Side-chain edits in an antibody Fv against a tRNA-binding domain

The surface this antibody covers is built mostly of strands and loops, with a stretch rich in lysine and arginine lying beside hydrophobic side chains. It belongs to the tRNA-binding domain of the phenylalanine–tRNA ligase beta subunit from Pseudomonas aeruginosa.

Target sequence: AGAFSGVVVGEVLSTEQHPDADKLRVCQVSNGSETFQVVCGAPNVRAGLKIPFAMIGAELPDDFKIKKAKLRGVESFGMLCSAKELQISEENAGLLELPADAPVGQDVR

Starting design: VH: QVQLVQSGAEVKKPGASVKVSCKASGYTFTDYEINWMRQAPGQGLEWMGWIDEDFDDLTYADKFQGRVTFTLDTSISTAYMELSRLRSDDTAVYYCARAGEEDWEGGLAYWGQGTLVTVSS VL: DVVMTQSPLSLPVTLGQPASISCRSSQSLLDFYGEYLLHWYLQKPGQSPQLLIYLASKRYSGVPDRFSGSGSGTDFTLKISRVEAEDVGVYYCMQSLKEPYTFGQGTKLEIK

Predicted complex (target, then binder):
């Protein structure tokens, strides 16, 4: 097994400013069959982006389990990941951008 | 008004099991995970894990893995914690607790009144 | 496991004077949203713990403004600007970044 599980190719369908946090965006993210609201703080998040989407129940390196969250009144159902968070590389300036043709919904490993 | 009301005190012998209930009111039960903690007499607080109906998700602290079971009965808004193969150092007050409304990772805003479980021969 | 270390463990304070409690974690408590997952509770005698400060510095609803929290990284402080008789009890810090969630040992505040 890899260092993580429960992470699929997601697509950011839209973003908007978090009403109460200047550095956070409220995103709608597709896993190919459903759309989830996900709060994200990465500077490169934008509509159309393909990214590693850690769904609820995902297990990330260092025993980090993804569970539902609420941040300043806004619910979040998953996490969009950087390369460092998945321990693929040390790159952590933003989300790991996947190729535009990455198949949404497919296990990222 | 959010309330968590726990079952009454229990006295058990070593080797037995205990099941503590935590009845929630004043909010949508399935929106929030329920955390369980315990506190031995005169000692500090110890987290035991949590359970959430949403996504059928839970975690047990490693120390209790294999002896503790969390369950929910959403029809009566009640969480349960069962601890088996009791020993004297399981004597403690057991608490259920829930996060606050604005930040679910912002600490445990609502606590039950506690349930004393005494394990003695 | 993240170890939470409080100091002092016993804190006798003169009524009306300030009090300060330190909590140190064995690793950073910063989450990927920029929040420190460090919370403070007061357990008054015979009662359940009550939340005072969450996310290091935010005062929970109904908590008097004489309580404040500060800190970052691994070093956090709870301050009481003027101790009142109702502040007697045991103060705990708690981290919720890494499972198992862990508490400090507690600081027993008493009026001397």
């Amino acid at each position: 097994a890899g260092a993580f599980s429960g992470v699929v190719v997601g697509e950011v369908l839209s973003t908007e400013q978090h009403p109460d946090a200047d550095k956070l965006r409220v995103c709608q993210v597709s896993n190919g069959s459903e759309t989830f609201q996900v709060v994200c703080g990465a500077p490169n998040v934008r509509a159309g982006l393909k990214i590693p989407f850690a769904m609820i129940g995902a297990e990330l390196p260092d025993d980090f389990k993804i569970k539902k969250a609420k941040l300043r009144g806004v619910e979040s159902f998953g996490m969009l990941c950087s390369a460092k968070e998945l321990q693929i590389s040390e790159e952590n300036a933003g989300l790991l951008e996947l190729p535009a043709d990455a198949p949404v919904g497919q296990d990222v490993r | 008004q959010v309330q968590l009301v726990q079952s009454g005190a229990e006295v058990k012998k070593p080797g037995a099991s205990v099941k503590v209930s935590c009845k929630a009111s004043g909010y949508t039960f399935t929106d929030y995970e329920i955390n369980w903690m315990r506190q031995a007499p005169g000692q500090g607080l110890e987290w035991m894990g949590w359970i959430d109906e949403d996504f059928d998700d839970l975690t047990y602290a490693d120390k209790f893995q294999g002896r503790v079971t969390f369950t929910l009965d959403t029809s009566i808004s009640t969480a349960y914690m069962e601890l088996s193969r009791l020993r004297s150092d399981d004597t403690a007050v057991y608490y259920c607790a829930r996060a606050g409304e604005e930040d679910w990772e912002g600490g445990l805003a609502y606590w039950g009144q506690g349930t004393l479980v005494t394990v003695s021969s | 496991d993240v170890v939470m270390t409080q100091s002092p463990l016993s804190l006798p304070v003169t009524l009306g004077q300030p009090a300060s409690i330190s909590c140190r974690s064995s690793q950073s408590l910063l989450d990927f949203y920029g929040e420190y997952l460090l919370h403070w509770y007061l357990q008054k005698p015979g009662q359940s713990p009550q939340l005072l400060i969450y996310l290091a510095s935010k005062r929970y609803s109904g908590v008097p403004d004489r309580f404040s929290g500060s800190g970052s990284g691994t070093d956090f402080t709870l301050k009481i600007s003027r101790v009142e008789a109702e502040d007697v009890g045991v103060y705990y810090c708690m981290q919720s970044l890494k499972e198992p969630y862990t508490f400090g040992q507690g600081t027993k505040l008493e009026i001397k």

All structures and outcomes here are computed, with each effect judged by comparing predicted interfaces instead of by measurement. Numbering runs sequentially along each chain, following no antibody scheme. The baseline is the best design so far, beginning with the starting design.

1. True or false: the heavy-chain D103E variant is predicted to bind less tightly than the baseline. Prediction: False; binding is roughly equal. Either acid at this CDR-H3 position hydrogen-bonds to the backbone of target R72. The longer glutamate also rests against target L71 and R72, while heavy-chain E102 loses a hydrogen bond to target G73. The added contact brings no net benefit, and the baseline stays.

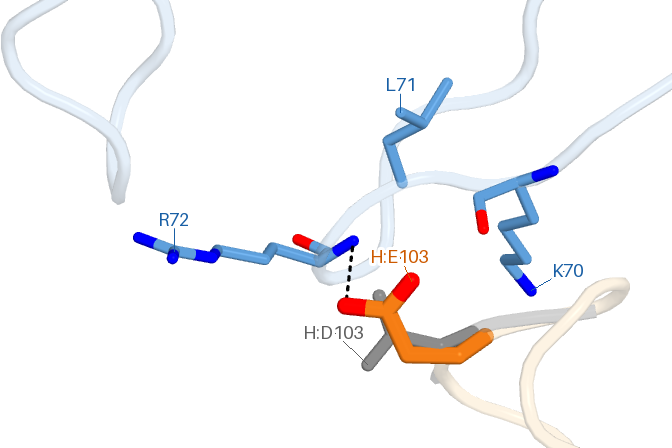
Heavy-chain D103E is shown with the old side chain in gray, the new one in orange, and target K70, L71 and R72 in blue. Only one of the repeated predictions is pictured each time, with dashes for its possible hydrogen bonds; only those that persist from model to model count as bonds in the text.

2. Would heavy-chain D57K be a gain or a loss for modelled binding? Prediction: A loss. The CDR-H2 aspartate forms a salt bridge with target K65, whereas lysine lies against target I56. Heavy-chain D31 and D54 also lose their hold on target K68. Another positive charge probably fits poorly among these lysines, and the edit is dropped.

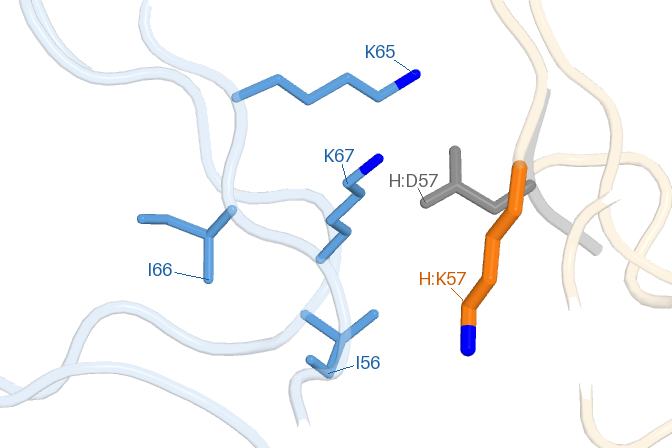
Heavy-chain D57K is shown with target I56, K65, I66 and K67.

3. Does the variant with heavy-chain E33D and D103Q show enhanced predicted affinity over the baseline? Prediction: No, slightly diminished. The shorter acid in CDR-H1 keeps its salt bridge to target K67, and the glutamine keeps the bond to the target R72 backbone while adding packing. Heavy-chain E102, however, loses hydrogen bonds to target R72 and G73, which may explain the decline. Neither edit can be blamed alone, and neither is kept.

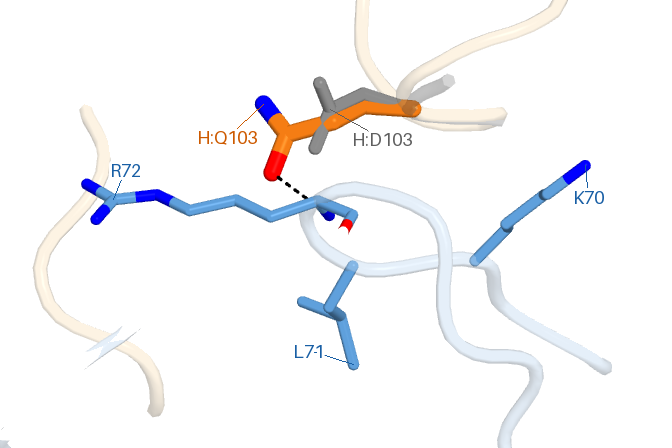
Heavy-chain D103Q is shown with target K70, L71 and R72.

4. Hypothetically, would heavy-chain D54E with D57M make this antibody worse at binding or better? Prediction: Better. In CDR-H2, glutamate preserves the salt bridge to target K68. Methionine gives up the bridge to target K65 and instead lies along target G57, K65 and K67. Lysines have long hydrocarbon stems that can suit a nonpolar neighbour, although the two edits' contributions cannot be separated. Both enter the baseline.

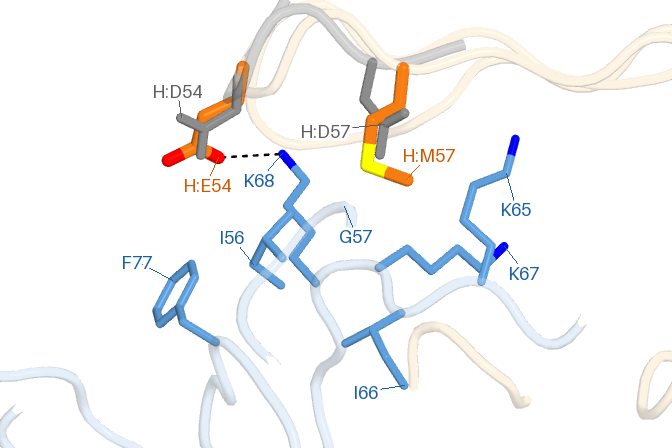
Heavy-chain D54E and D57M appear with target residues including G57, K65, K67 and K68.

5. Does light-chain F32Y weaken or strengthen predicted binding? Prediction: It strengthens it slightly. Either ring at this CDR-L1 position sits against target M79 and E85. Tyrosine loses contact with target F64 but hydrogen-bonds to the backbone of target L80, so its hydroxyl plausibly supplies the small gain. The edit is carried forward.

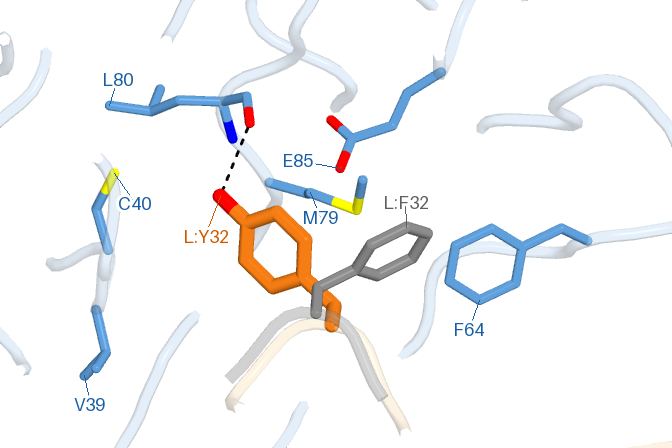
Light-chain F32Y appears with target residues including F64, M79, L80 and E85.

6. True or false: the light-chain E35Q variant is expected to bind less tightly than the baseline. Prediction: False; binding is roughly equal. The CDR-L1 glutamate forms a salt bridge with target R72, while neutral glutamine only grazes target L71. That charge pair seems to contribute little overall. The baseline is unchanged.

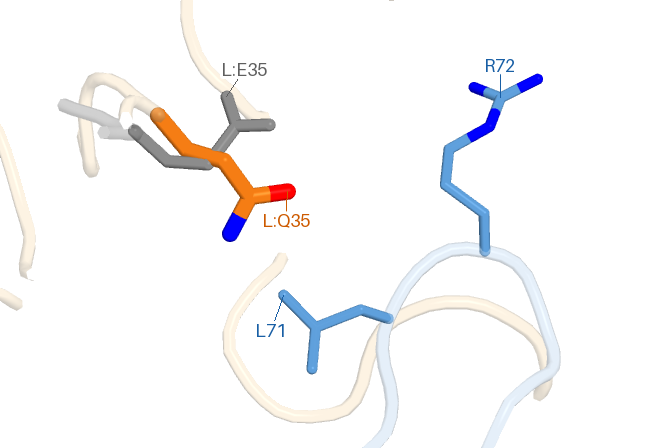
Light-chain E35Q is shown with target L71 and R72.

7. Would heavy-chain F55M with light-chain E35Y be a gain or a loss for computed binding? Prediction: Neither one. In CDR-H2, methionine keeps phenylalanine's contacts with target I56 and K68, exchanging target F77 for K67. Tyrosine replaces the salt bridge to target R72 with a hydrogen bond and packing, and heavy-chain D103 pairs with that arginine instead. These exchanges may balance out, and neither edit is kept.

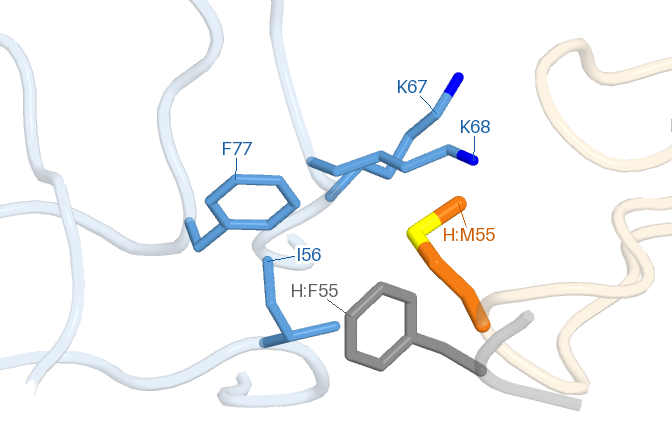
Heavy-chain F55M is shown with target I56, K67, K68 and F77.

8. Does the heavy-chain W104D variant show enhanced modelled affinity over the baseline? Prediction: No, diminished. The CDR-H3 tryptophan spreads across target K68, A69, K70 and E75. Aspartate keeps the backbone pairing with target K70 and forms a salt bridge to target K68, but heavy-chain D31, D52 and E54 all lose their bonds to K68. The new acid may compete for an already engaged lysine while offering less nonpolar surface. The baseline stands.

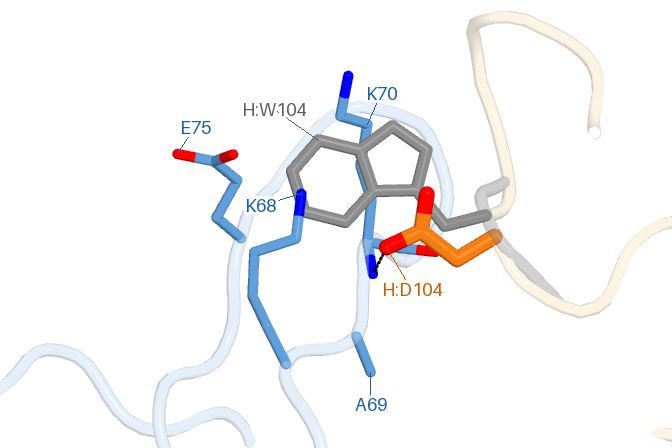
Heavy-chain W104D is shown with target K68, A69, K70 and E75.

9. Hypothetically, would light-chain E35W make the antibody worse at binding or better? Prediction: Neither better nor worse. The salt bridge to target R72 gives way to a large ring resting on target L24, L71 and R72. Since glutamine also makes little difference here, the position appears tolerant of both size and charge changes. Glutamate stays.

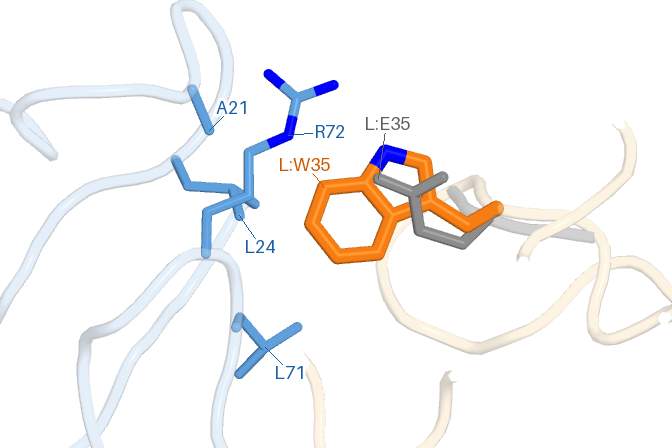
Light-chain E35W is shown with target A21, L24, L71 and R72.

10. Does heavy-chain M57L weaken or strengthen expected binding? Prediction: Neither; it holds steady. Leucine touches target G57 but lacks methionine's contacts with target K65 and K67. This suggests that reaching those lysine stems is dispensable, and that another nonpolar side chain can serve. Methionine remains in the baseline.

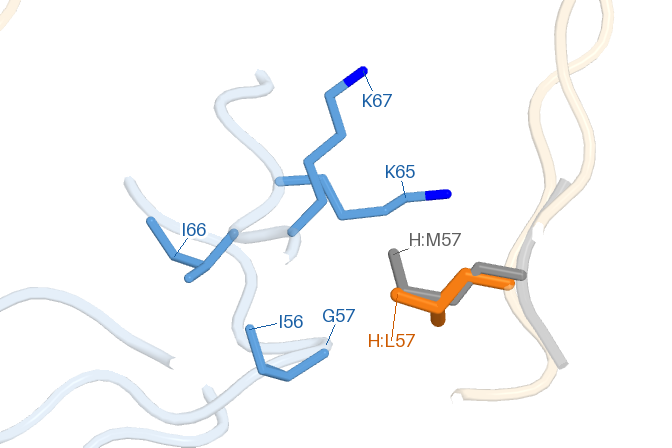
Heavy-chain M57L appears with target residues including G57, K65 and K67.

11. True or false: the variant with light-chain Y32F and K58D is predicted to bind less tightly than the baseline. Prediction: True, it binds less tightly. Phenylalanine regains target F64 but forfeits the hydrogen bond to target L80. In CDR-L2, aspartate turns a like-charge approach to target R72 into a salt bridge, yet other binder contacts with target V39, R72 and G73 disappear. Trial 5 suggests the missing hydroxyl accounts for part of the loss, while the aspartate's own effect is not isolated. Both edits are dropped.

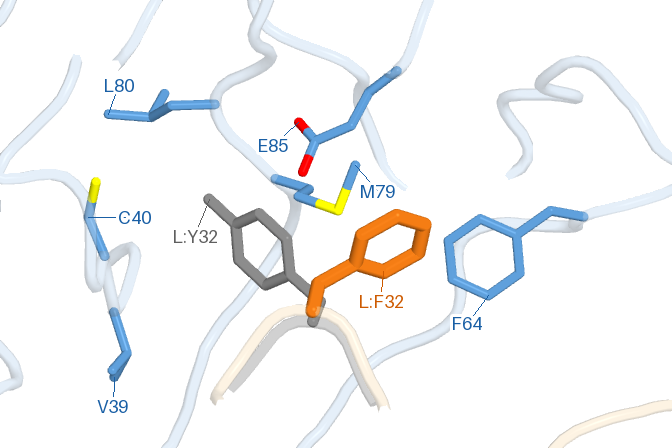
Light-chain Y32F appears with target residues including F64, M79, L80 and E85.

12. Would heavy-chain F55I be a gain or a loss for modelled binding? Prediction: Neither one. Like methionine earlier, isoleucine stays against target I56 and K68, leaving target F77 and meeting K67. A hydrophobic side chain apparently suffices here without an aromatic ring. The baseline keeps phenylalanine.

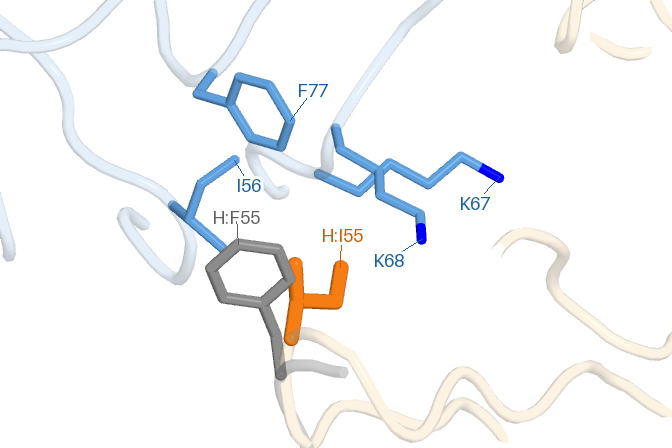
Heavy-chain F55I is shown with target I56, K67, K68 and F77.

13. Does the variant with heavy-chain E33Q and light-chain E35Q show enhanced computed affinity over the baseline? Prediction: No, comparable. Their respective salt bridges to target K67 and R72 dwindle to glancing contacts, and heavy-chain D31 and D52 lose bonds to target K68. A new bridge from heavy-chain D103 to target R72 may compensate in part, but the contacts do not fully explain the tolerance. Neither edit is kept.

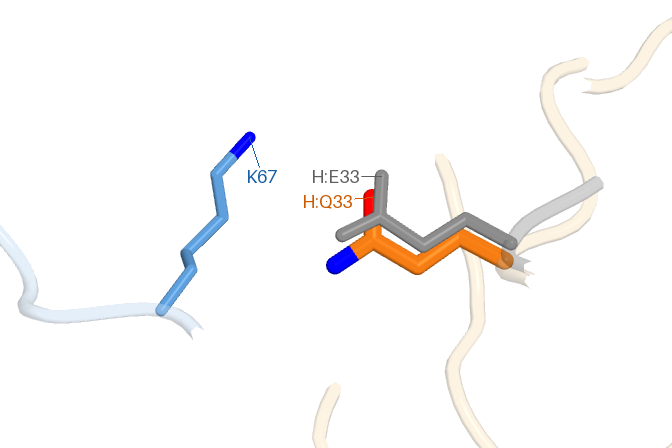
Heavy-chain E33Q is shown with target K67.

14. Hypothetically, would heavy-chain W104R make the antibody worse at binding or better? Prediction: Worse. Arginine keeps tryptophan's contacts along target K68, A69 and K70, adding a hydrogen bond to the A69 backbone and a salt bridge to target E75. It also brings positive charge close to target K68. That repulsion, or the cost of stripping water from a charged group, may outweigh the new bonds. The edit is dropped.

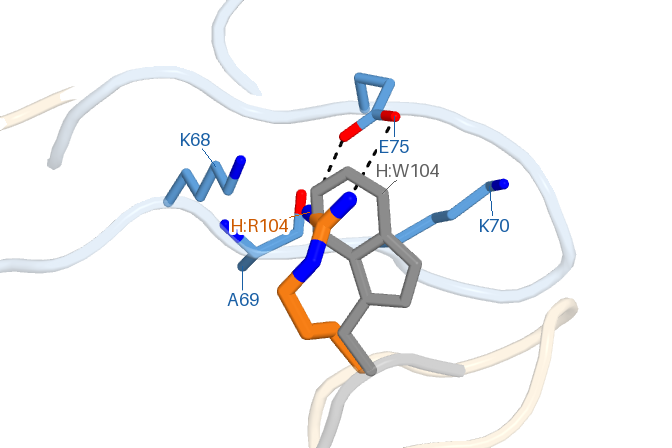
Heavy-chain W104R is shown with target K68, A69, K70 and E75.

15. Does heavy-chain W104L weaken or strengthen predicted binding? Prediction: It strengthens it. Leucine no longer reaches target E75, but still covers target K68, A69 and K70 and keeps the backbone pairing with K70. Heavy-chain E54 settles against target K68, while heavy-chain D52 loses its bridge there. Given both charged replacements, this site seems to prefer a nonpolar side chain, though the contacts do not show why leucine beats tryptophan. The edit joins the baseline.

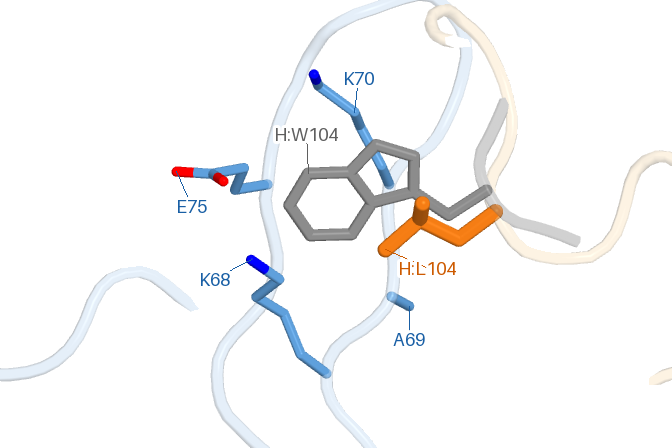
Heavy-chain W104L is shown with target K68, A69, K70 and E75.

16. True or false: the heavy-chain E102G variant is expected to bind less tightly than the baseline. Prediction: False; binding is roughly equal. Removing this CDR-H3 side chain costs its hydrogen bond to target G73, but the backbone still pairs with target R72 and G73. The main chain probably does the useful work here. The edit is not carried forward.

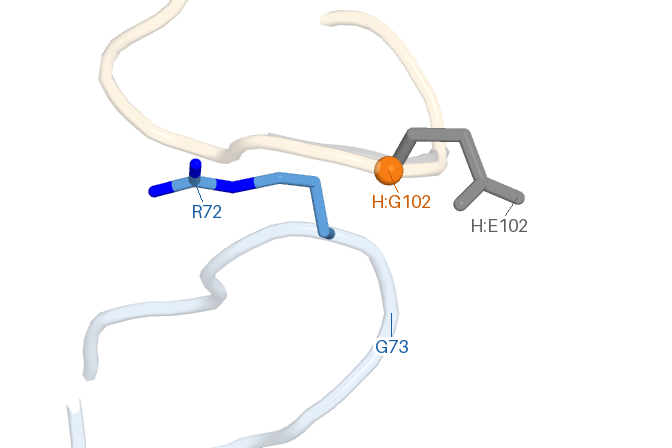
Heavy-chain E102G is shown with target R72 and G73.

The best design overall carries heavy-chain D54E, D57M and W104L with light-chain F32Y. It is predicted to bind far better than the starting design, and its interface is modelled with confidence.

Final design: VH: QVQLVQSGAEVKKPGASVKVSCKASGYTFTDYEINWMRQAPGQGLEWMGWIDEEFDMLTYADKFQGRVTFTLDTSISTAYMELSRLRSDDTAVYYCARAGEEDLEGGLAYWGQGTLVTVSS VL: DVVMTQSPLSLPVTLGQPASISCRSSQSLLDYYGEYLLHWYLQKPGQSPQLLIYLASKRYSGVPDRFSGSGSGTDFTLKISRVEAEDVGVYYCMQSLKEPYTFGQGTKLEIK

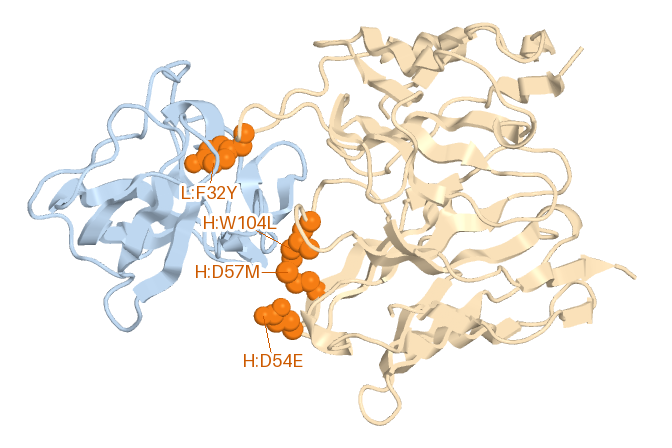
The whole final complex is shown with the target in pale blue, the binder in pale orange, and side chains that differ from the start as orange spheres.

Against this target, the predictions favor CDR-H3 backbone pairing with target K70, R72 and G73, supported by nonpolar side chains along the basic stretch. Heavy-chain position 104 does best with leucine among the residues tried. In CDR-H2, they favor glutamate at 54, facing target K68, together with methionine or leucine at 57, while 55 accepts phenylalanine, methionine or isoleucine. Light-chain position 32 slightly prefers tyrosine, whose hydroxyl reaches the target L80 backbone, and light-chain position 35 is permissive.

The predictions disfavor lysine at heavy-chain 57 and either aspartate or arginine at heavy-chain 104. Although the surface is rich in positive charge, an extra salt bridge is no assurance of better predicted binding, especially when neighbouring contacts are lost along the way.